# Fitting a nanobody to a putative restriction endonuclease domain

This site mixes oily side chains with charged groups and exposed backbone. A binder has to cover the first without leaving the others short of polar partners. The target is a putative restriction endonuclease domain-containing protein from Nostocales, and the binder is a nanobody, with three variable loops called CDR1, CDR2 and CDR3.

Target sequence: MARKHSLRSAKPITIPATGSEPEPDVAIVQPLRTIYRTRHPYPENVFLIIEYSNTSLNKDLDPKKKAYAVAGILEYWVVDLQNHVLKVFRNPVNGSYTDEVTLVDGEISPVSFPEIKISVKRLLT

Starting nanobody: QVQLQESGGGLVQAGGSLRLSCAASGSIFSIFDTGWYRQAPGKEREFVAAITYNGNTYYADSVKGRFTISRDNAKNTVYLQMNSLKPEDTAVYYCAVLLRGSLTPFYWGQGTQVTVSS

Computed backbone of the complex, before any changes:
């Protein structure tokens, strides 16, 4: 059974440009299992990062948002469980995400996986 | 990376019981929803049971009252206790992970065969 992706939970990715190895709650990456025995995924291997946040402070959002945009991570979601909003960041250009939307309901799919339909209300509850 | 391994399948007579296990390679069941699905020969894969990341459970009508899904987060394992088995329950059973809020599984195990004979 060929897989189109690998799922990682709280595992590092390597961002060479900043020399950092963040550990996102969820990362969906290219299915390069053998390679990941010798190194963590690089930004070009990453389809989607999801972070779940229970804090009223978005301090962790701003540093991670900048780091992921600088790295060229294609799609980044912040699930704000305190304020019950989904923040979606897409299209990194020159170190910033140029597509940014905040959702409270409706449906969303990752750009790389349009067949996966997610209810925003169910995600936030 | 996450891997899911089902076990506990086999041959059982009608009216019997089996317990399926789904062991994960990491601490994922408190973050994601988890489900059991099954596929009989020549049929589409169908929903059996689910447990949400925060512990709520759901069942298909055809198994309600006979099957119980449960979770042991310390062992990174989800279980499906199957009682009062019928020949109609014969299928390959798959453990699956769903992103929170998704109705569609995102990640599948390899499956385990359950065969119920009369």
């Amino acid at each position: 059974m060929a897989r189109k992706h690998s799922l990682r939970s709280a595992k590092p990715i390597t961002i060479p440009a900043t020399g950092s190895e963040p550990e996102p709650d969820v990362a969906i990456v290219q299915p390069l299992r053998t390679i990941y025995r010798t190194r963590h995924p690089y930004p070009e291997n990453v389809f989607l990062i999801i972070e779940y946040s229970n804090t009223s402070l978005n301090k962790d959002l701003d540093p991670k948002k900048k780091a992921y945009a600088v790295a060229g991570i294609l799609e980044y979601w912040v699930v704000d469980l305190q304020n019950h909003v989904l923040k979606v960041f897409r299209n990194p250009v020159n170190g910033s995400y140029t597509d940014e939307v905040t959702l409270v309901d409706g449906e969303i799919s990752p750009v790389s996986f349009p067949e996966i339909k997610i209810s925003v209300k169910r995600l936030l509850t | 990376q996450v891997q899911l391994q089902e076990s506990g399948g086999g041959l059982v007579q009608a009216g019997g019981s089996l317990r399926l296990s789904c062991a994960a390679s990491g601490s994922i069941f408190s973050i994601f929803d988890t489900g059991w699905y099954r596929q009989a020969p020549g049929k589409e894969r169908e929903f059996v049971a689910a447990i949400t990341y925060n512990g709520n459970t759901y069942y298909a009508d055809s198994v309600k009252g006979r099957f119980t899904i449960s979770r042991d987060n310390a062992k990174n394992t989800v279980y499906l206790q199957m009682n009062s088995l019928k020949p109609e329950d014969t299928a390959v059973y798959y453990c699956a992970v769903l992103l929170r809020g998704s109705l569609t599984p995102f990640y599948w195990g390899q499956g385990t065969q359950v065969t119920v004979s009369s």

Nothing here is measured: every structure and outcome is a computed prediction. Numbering runs sequentially along each chain, not by an antibody scheme. Each variant makes one or more replacements in the binder and is compared with the running best, initially the starting design.

## CDR3 along the target's surface

Q: Is predicted binding better after Ser102→Gly, or not?

A: Better, yes. In CDR3, Ser102 only grazes the target's Ile116, Lys117 and Ile118, and glycine grazes the last two. The binder's neighbouring Leu103 gains contact with target Glu107 and Lys117, including a backbone hydrogen bond to the lysine, although binder Thr104 and Trp108 each lose a contact. Glycine's flexibility may let the loop settle differently. This becomes the running best.

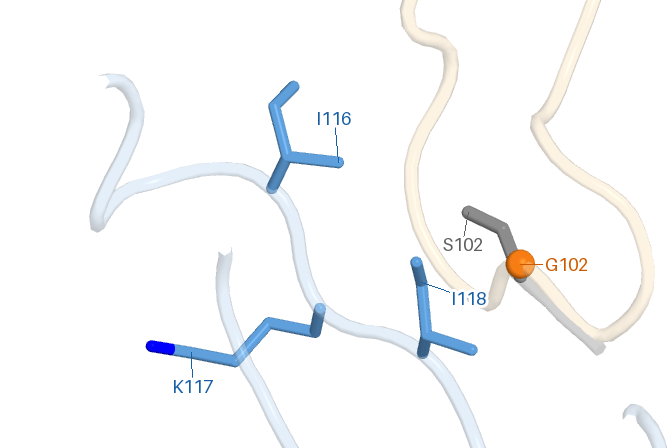
Ser102→Gly beside target Ile116, Lys117 and Ile118, with the old side chain gray, the new one orange and target residues blue. Here and below, any dashes link polar atoms that lie close in one sampled model; the discussion ignores those that don't recur across predictions.

Q: What does Gly102→Arg do to the binder's predicted affinity?

A: It lowers it sharply. Glycine lies lightly against the target's Lys117 and Ile118, whereas the arginine variant has no reliable placement. A long, positive side chain may be hard to accommodate beside that lysine. Gly102 stays.

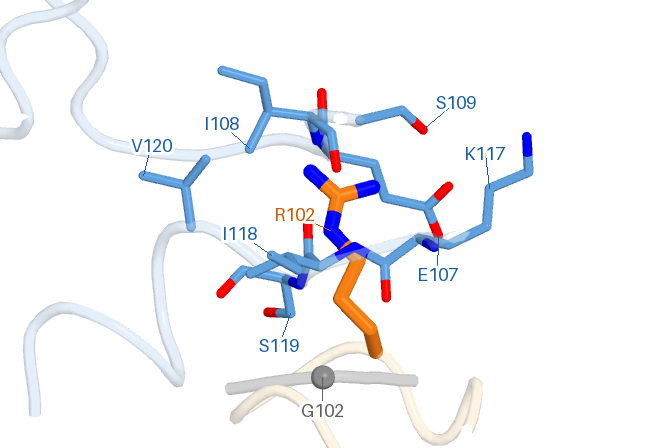
Gly102→Arg laid onto the earlier pose, near target Lys117, Ile118 and Ser119.

Q: Is the Tyr107→Phe variant expected to retain less affinity than the running best?

A: No, about the same. At the end of CDR3, tyrosine hydrogen-bonds to the target's Arg3 and rests against Arg3 and His5. Phenylalanine, lacking the hydroxyl, keeps only the packing against Arg3, so the lost contacts seem to add little here. Tyr107 is kept.

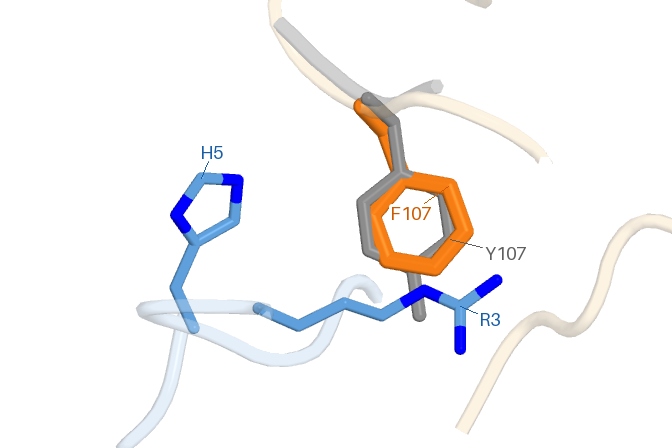
Tyr107→Phe beside target Arg3 and His5.

Q: Is modelled binding better after Thr104→Gly + Phe106→Arg, or not?

A: Not. It is far worse, and the complex becomes uncertain. In the running best, CDR3's Thr104 hydrogen-bonds to the backbone of target Glu115 and Lys117, while Phe106 nestles among target His5, Leu7, Ile28, Phe113 and Ile116. The pair removes a hydroxyl and brings charge to a mostly oily patch. Either could be responsible, and neither is kept.

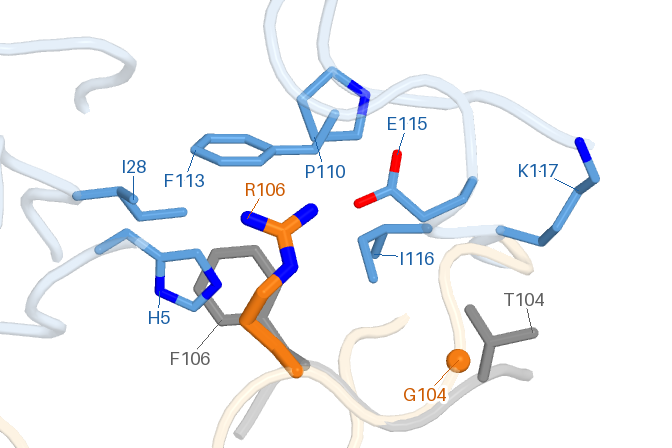
Thr104→Gly + Phe106→Arg laid onto the earlier pose, near target His5, Ile28, Phe113, Ile116 and Lys117.

## CDR1 and the target's Ser9

Q: What does Ser27→Tyr do to predicted affinity?

A: It raises it. The serine, in CDR1, has no steady partner, and tyrosine only brushes the target's Ser9. Next door, however, binder Ile28 gains packing and a backbone hydrogen bond with Ser9, and binder Tyr107 gains a hydrogen bond to target His5. Binder Leu99 and Trp108 each lose a contact. The benefit may come indirectly, from repositioning CDR1. Tyr27 joins Gly102 in the running best.

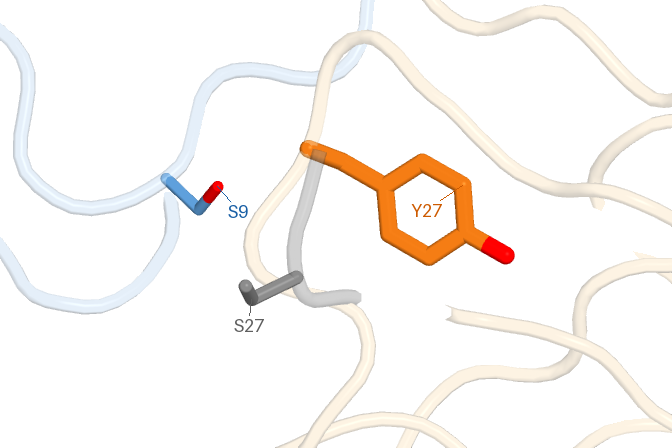
Ser27→Tyr near target Ser9, with the old binder laid onto the new pose.

## Position 103 and the target's 117–119 loop

Q: Is the Leu99→Gly + Leu103→Phe variant predicted to retain less affinity than the running best?

A: Yes, much less, with no dependable pose. Both leucines belong to CDR3. Leu99 covers target Ile118, while Leu103 touches target Glu107, Lys117, Ile118, Ser119 and Arg122 and shares a backbone hydrogen bond with Lys117. Glycine may leave a gap, or the rigid ring may crowd its neighbours. Both leucines stay.

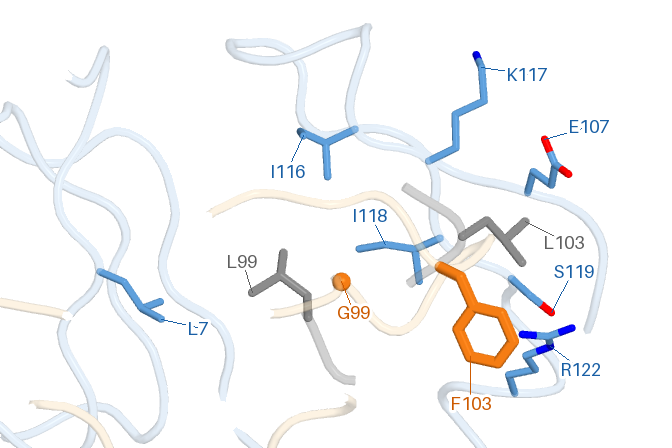
Leu99→Gly + Leu103→Phe laid onto the earlier pose, near target Lys117, Ile118 and Arg122.

Q: Is computed binding better after Tyr58→Phe + Leu103→Phe, or not?

A: Not. It is much worse, again without a trustworthy pose. Tyr58, in CDR2, leans on the target's Arg122, as does Leu103. Removing a hydroxyl is the milder chemical change, which casts suspicion on Phe103 without proving anything. The running best stands.

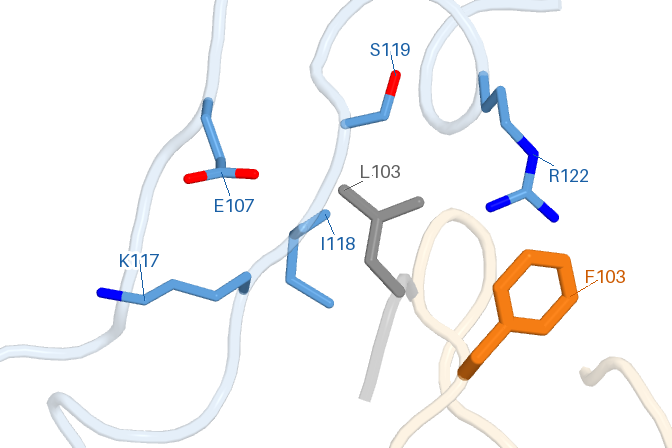
Leu103→Phe among target Glu107, Lys117, Ile118, Ser119 and Arg122.

Q: What does Tyr27→Leu + Leu103→Phe do to expected affinity?

A: It lowers it greatly. Tyr27 has only its light touch on target Ser9 to lose, against Leu103's broad contact with the target loop, and the variant cannot be placed with confidence. Phe103 is common to these three setbacks and plausibly too bulky, though it is not tested alone. Neither replacement is kept.

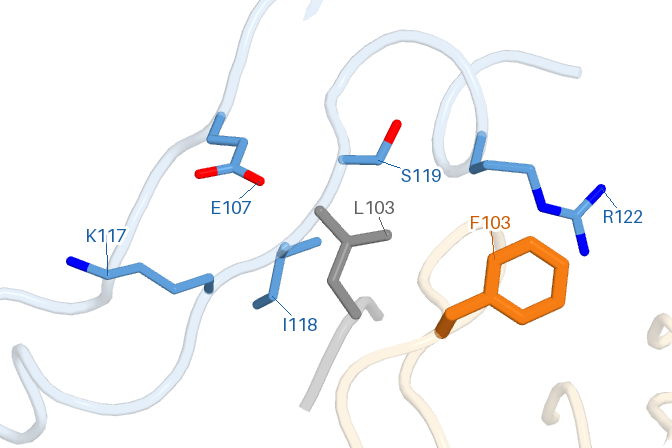
Leu103→Phe beside the target's Lys117, Ile118 and Ser119.

## Around the target's Arg122 and Leu123

Q: Is the Arg100→Lys variant predicted to retain less affinity than the running best?

A: Yes, far less. CDR3's Arg100 lies against target Tyr52 and Leu123 and hydrogen-bonds to the Leu123 backbone. Lysine keeps only the Leu123 packing. Some contacts form elsewhere, but binder Ile28 lets go of target Ser9. Positive charge alone appears insufficient, and arginine's flat guanidinium group may suit the tyrosine ring better. Arg100 stays.

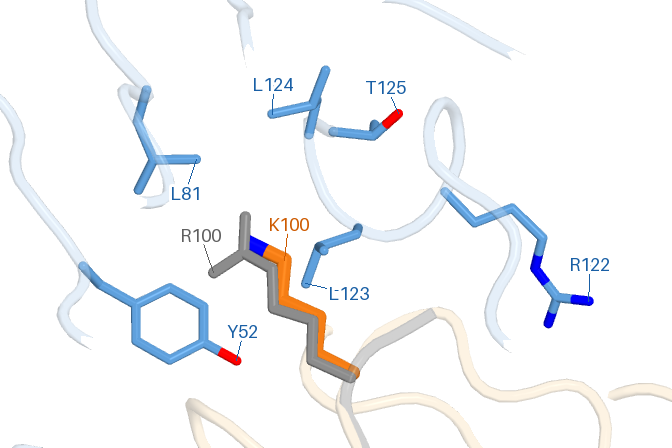
Arg100→Lys near target Tyr52, Leu81 and Leu123.

Q: Is predicted binding better after Tyr58→Lys, or not?

A: Not. It is far worse. An aromatic ring resting on the target's Arg122 gives way to a positive charge close to that arginine, and repulsion is the likely cost. Binder Leu103 also loses touch with Arg122. Tyr58 stays.

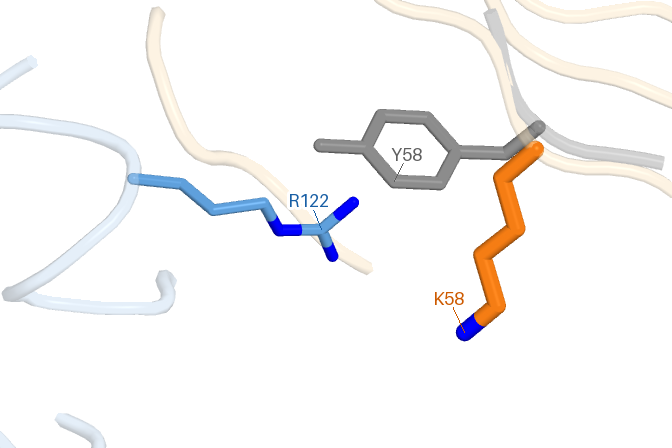
Tyr58→Lys beside target Arg122.

## The middle of CDR3

Q: What does Gly102→Arg do to modelled affinity now that Tyr27 is present?

A: It lowers it steeply, as before. Glycine skims the target's Lys117, Ile118 and Arg122, and arginine again leaves the pose unresolved. Bulk and like charge remain plausible causes. The running best is unchanged.

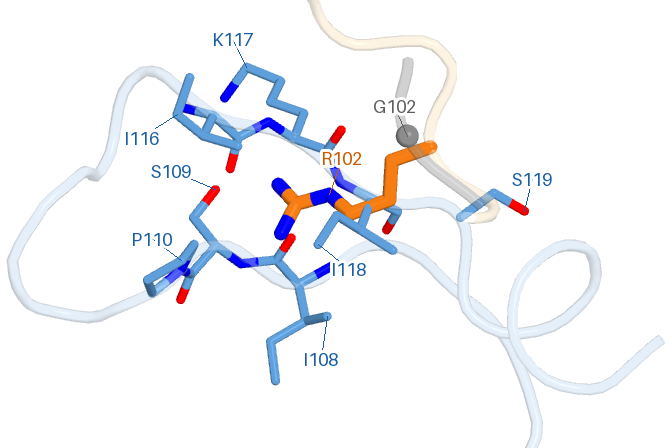
Gly102→Arg laid onto the earlier pose, near target Ile116, Lys117, Ile118 and Ser119.

Q: Is the Phe32→Tyr + Leu103→Asp variant expected to retain less affinity than the running best?

A: Yes, much less. In CDR1, Tyr32 keeps phenylalanine's packing on target Leu7 and Val26, and hydrogen-bonds to Ser9 where phenylalanine packed. Asp103 holds on to target Lys117 but gives up leucine's other contacts. Binder Asp33 gains a salt bridge to target Arg122, while binder Tyr58 leaves that arginine. The new polar contacts may not repay the lost packing, but the two replacements cannot be judged separately. Both are dropped.

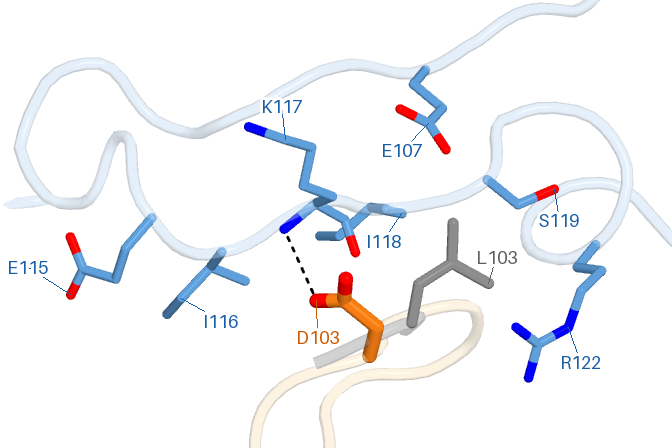
Leu103→Asp near target Glu107, Lys117, Ile118 and Arg122.

Q: Is computed binding better after Gly101→Ser, or not?

A: Not. It is far worse. Gly101 forms a backbone-to-backbone hydrogen bond with the target's Ser119, and with serine no convincing complex emerges. This close approach may leave no room for a side chain, or may need a backbone shape that favors glycine. Gly101 stays.

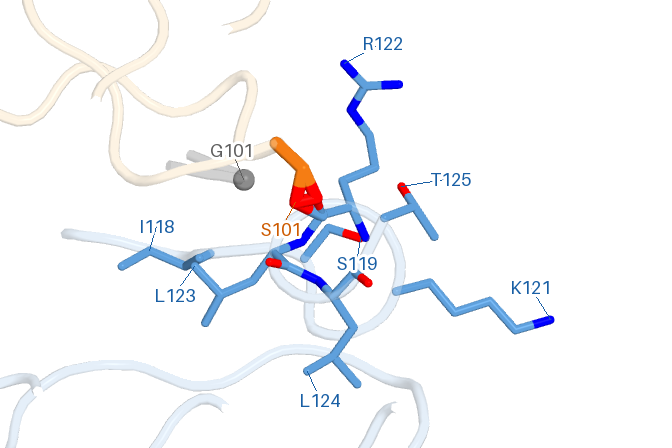
Gly101→Ser near target Ile118, Ser119 and Arg122.

Q: What does Gly102→Ser + Phe106→Leu do to predicted affinity?

A: It raises it. Where glycine only skimmed the surface, Ser102 hydrogen-bonds to the backbone of target Lys117 and packs against Ile118. Leu106 keeps phenylalanine's contact with target His5, trading Ile28 and Ile116 for Leu7. Binder Tyr27, Ile31 and Leu99 gain contacts with target Leu7, Asp25 and Ile50 respectively, while binder Arg100 releases target Leu123 and binder Tyr53 loses a hydrogen bond.

Neither replacement can take sole credit. Glycine beat serine earlier, so the preference at 102 may depend on the surrounding residues. This variant becomes the running best.

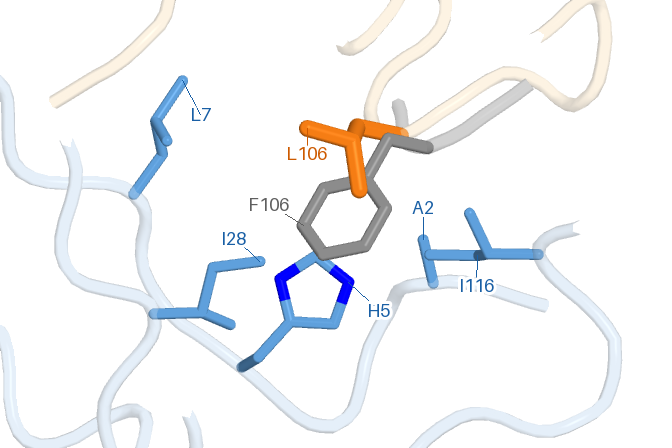
Phe106→Leu near target His5, Leu7, Ile28 and Ile116.

## Position 100 and the target's Tyr52

Q: Is the Arg100→Met variant predicted to retain less affinity than the running best?

A: Yes, far less. Arg100 now packs only against the target's Tyr52. Methionine keeps that contact and adds Leu123, and binder Ile31 and Tyr53 also reach Tyr52. Farther away, binder Gln1, Tyr27 and Phe32 each lose a contact. The local contacts do not explain the drop. Arg100 stays.

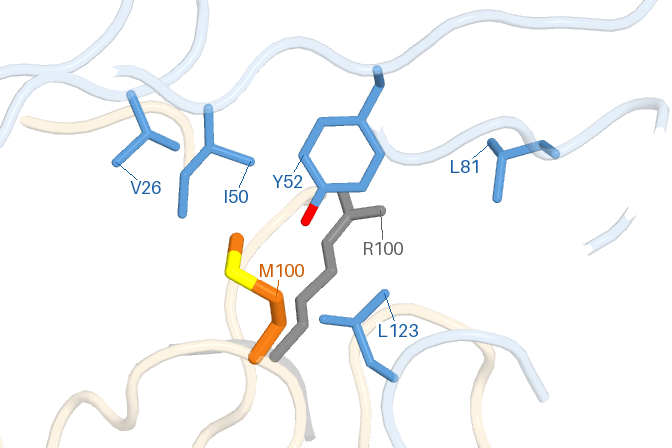
Arg100→Met among target Ile50, Tyr52, Leu81 and Leu123.

Q: Is modelled binding better after Arg100→Val, or not?

A: Not. It is much worse. Valine likewise touches target Tyr52 and Leu123, while binder Gln1, Tyr27 and Leu99 lose contacts. Since lysine, methionine and valine all fall short, arginine's particular shape and hydrogen bonding may help hold the binder in position. It is kept.

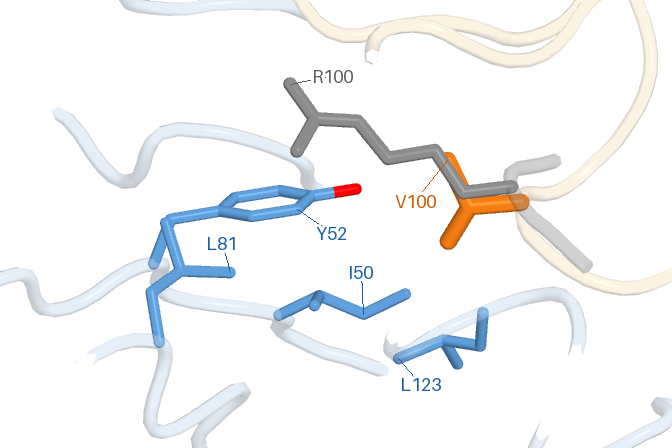
Arg100→Val among target Ile50, Tyr52, Leu81 and Leu123.

## What this target wants

The best design overall is the Gly102→Ser + Phe106→Leu variant. Because position 102 returns to serine, it differs from the start only by Ser27→Tyr + Phe106→Leu. Its interface is modelled with confidence, and it is predicted to bind far better than the start.

Final nanobody: QVQLQESGGGLVQAGGSLRLSCAASGYIFSIFDTGWYRQAPGKEREFVAAITYNGNTYYADSVKGRFTISRDNAKNTVYLQMNSLKPEDTAVYYCAVLLRGSLTPLYWGQGTQVTVSS

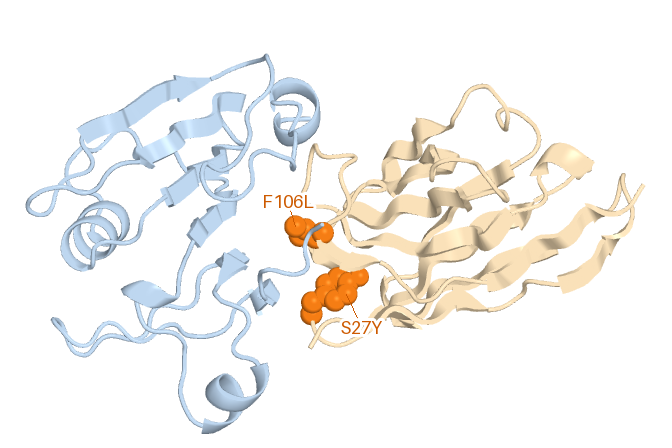
The final complex, with the target pale blue, the binder pale orange and side chains that differ from the start as orange spheres.

The predictions favor a CDR3 that follows the target's 115–119 loop closely, with binder Gly101, Ser102 and Thr104 hydrogen-bonding to its backbone. They favor glycine at 101, a small residue at 102, and leucines at 99 and 103 against target Ile118 and Arg122. Binder position 100 prefers arginine beside target Tyr52, and position 58 prefers tyrosine to lysine beside target Arg122.

Near the target's N-terminus, they favor nonpolar and aromatic cover for Leu7 from binder Tyr27, Phe32, Leu106 and Tyr107, with binder Ile28 holding target Ser9. Phenylalanine at 107 did about as well when tried.

They argue against positive charge at binder positions 58 and 102, serine at 101, and lysine, methionine or valine at 100. Phenylalanine or aspartate at 103, arginine at 106, and glycine at 99 or 104 also look risky, though that evidence comes only from paired replacements.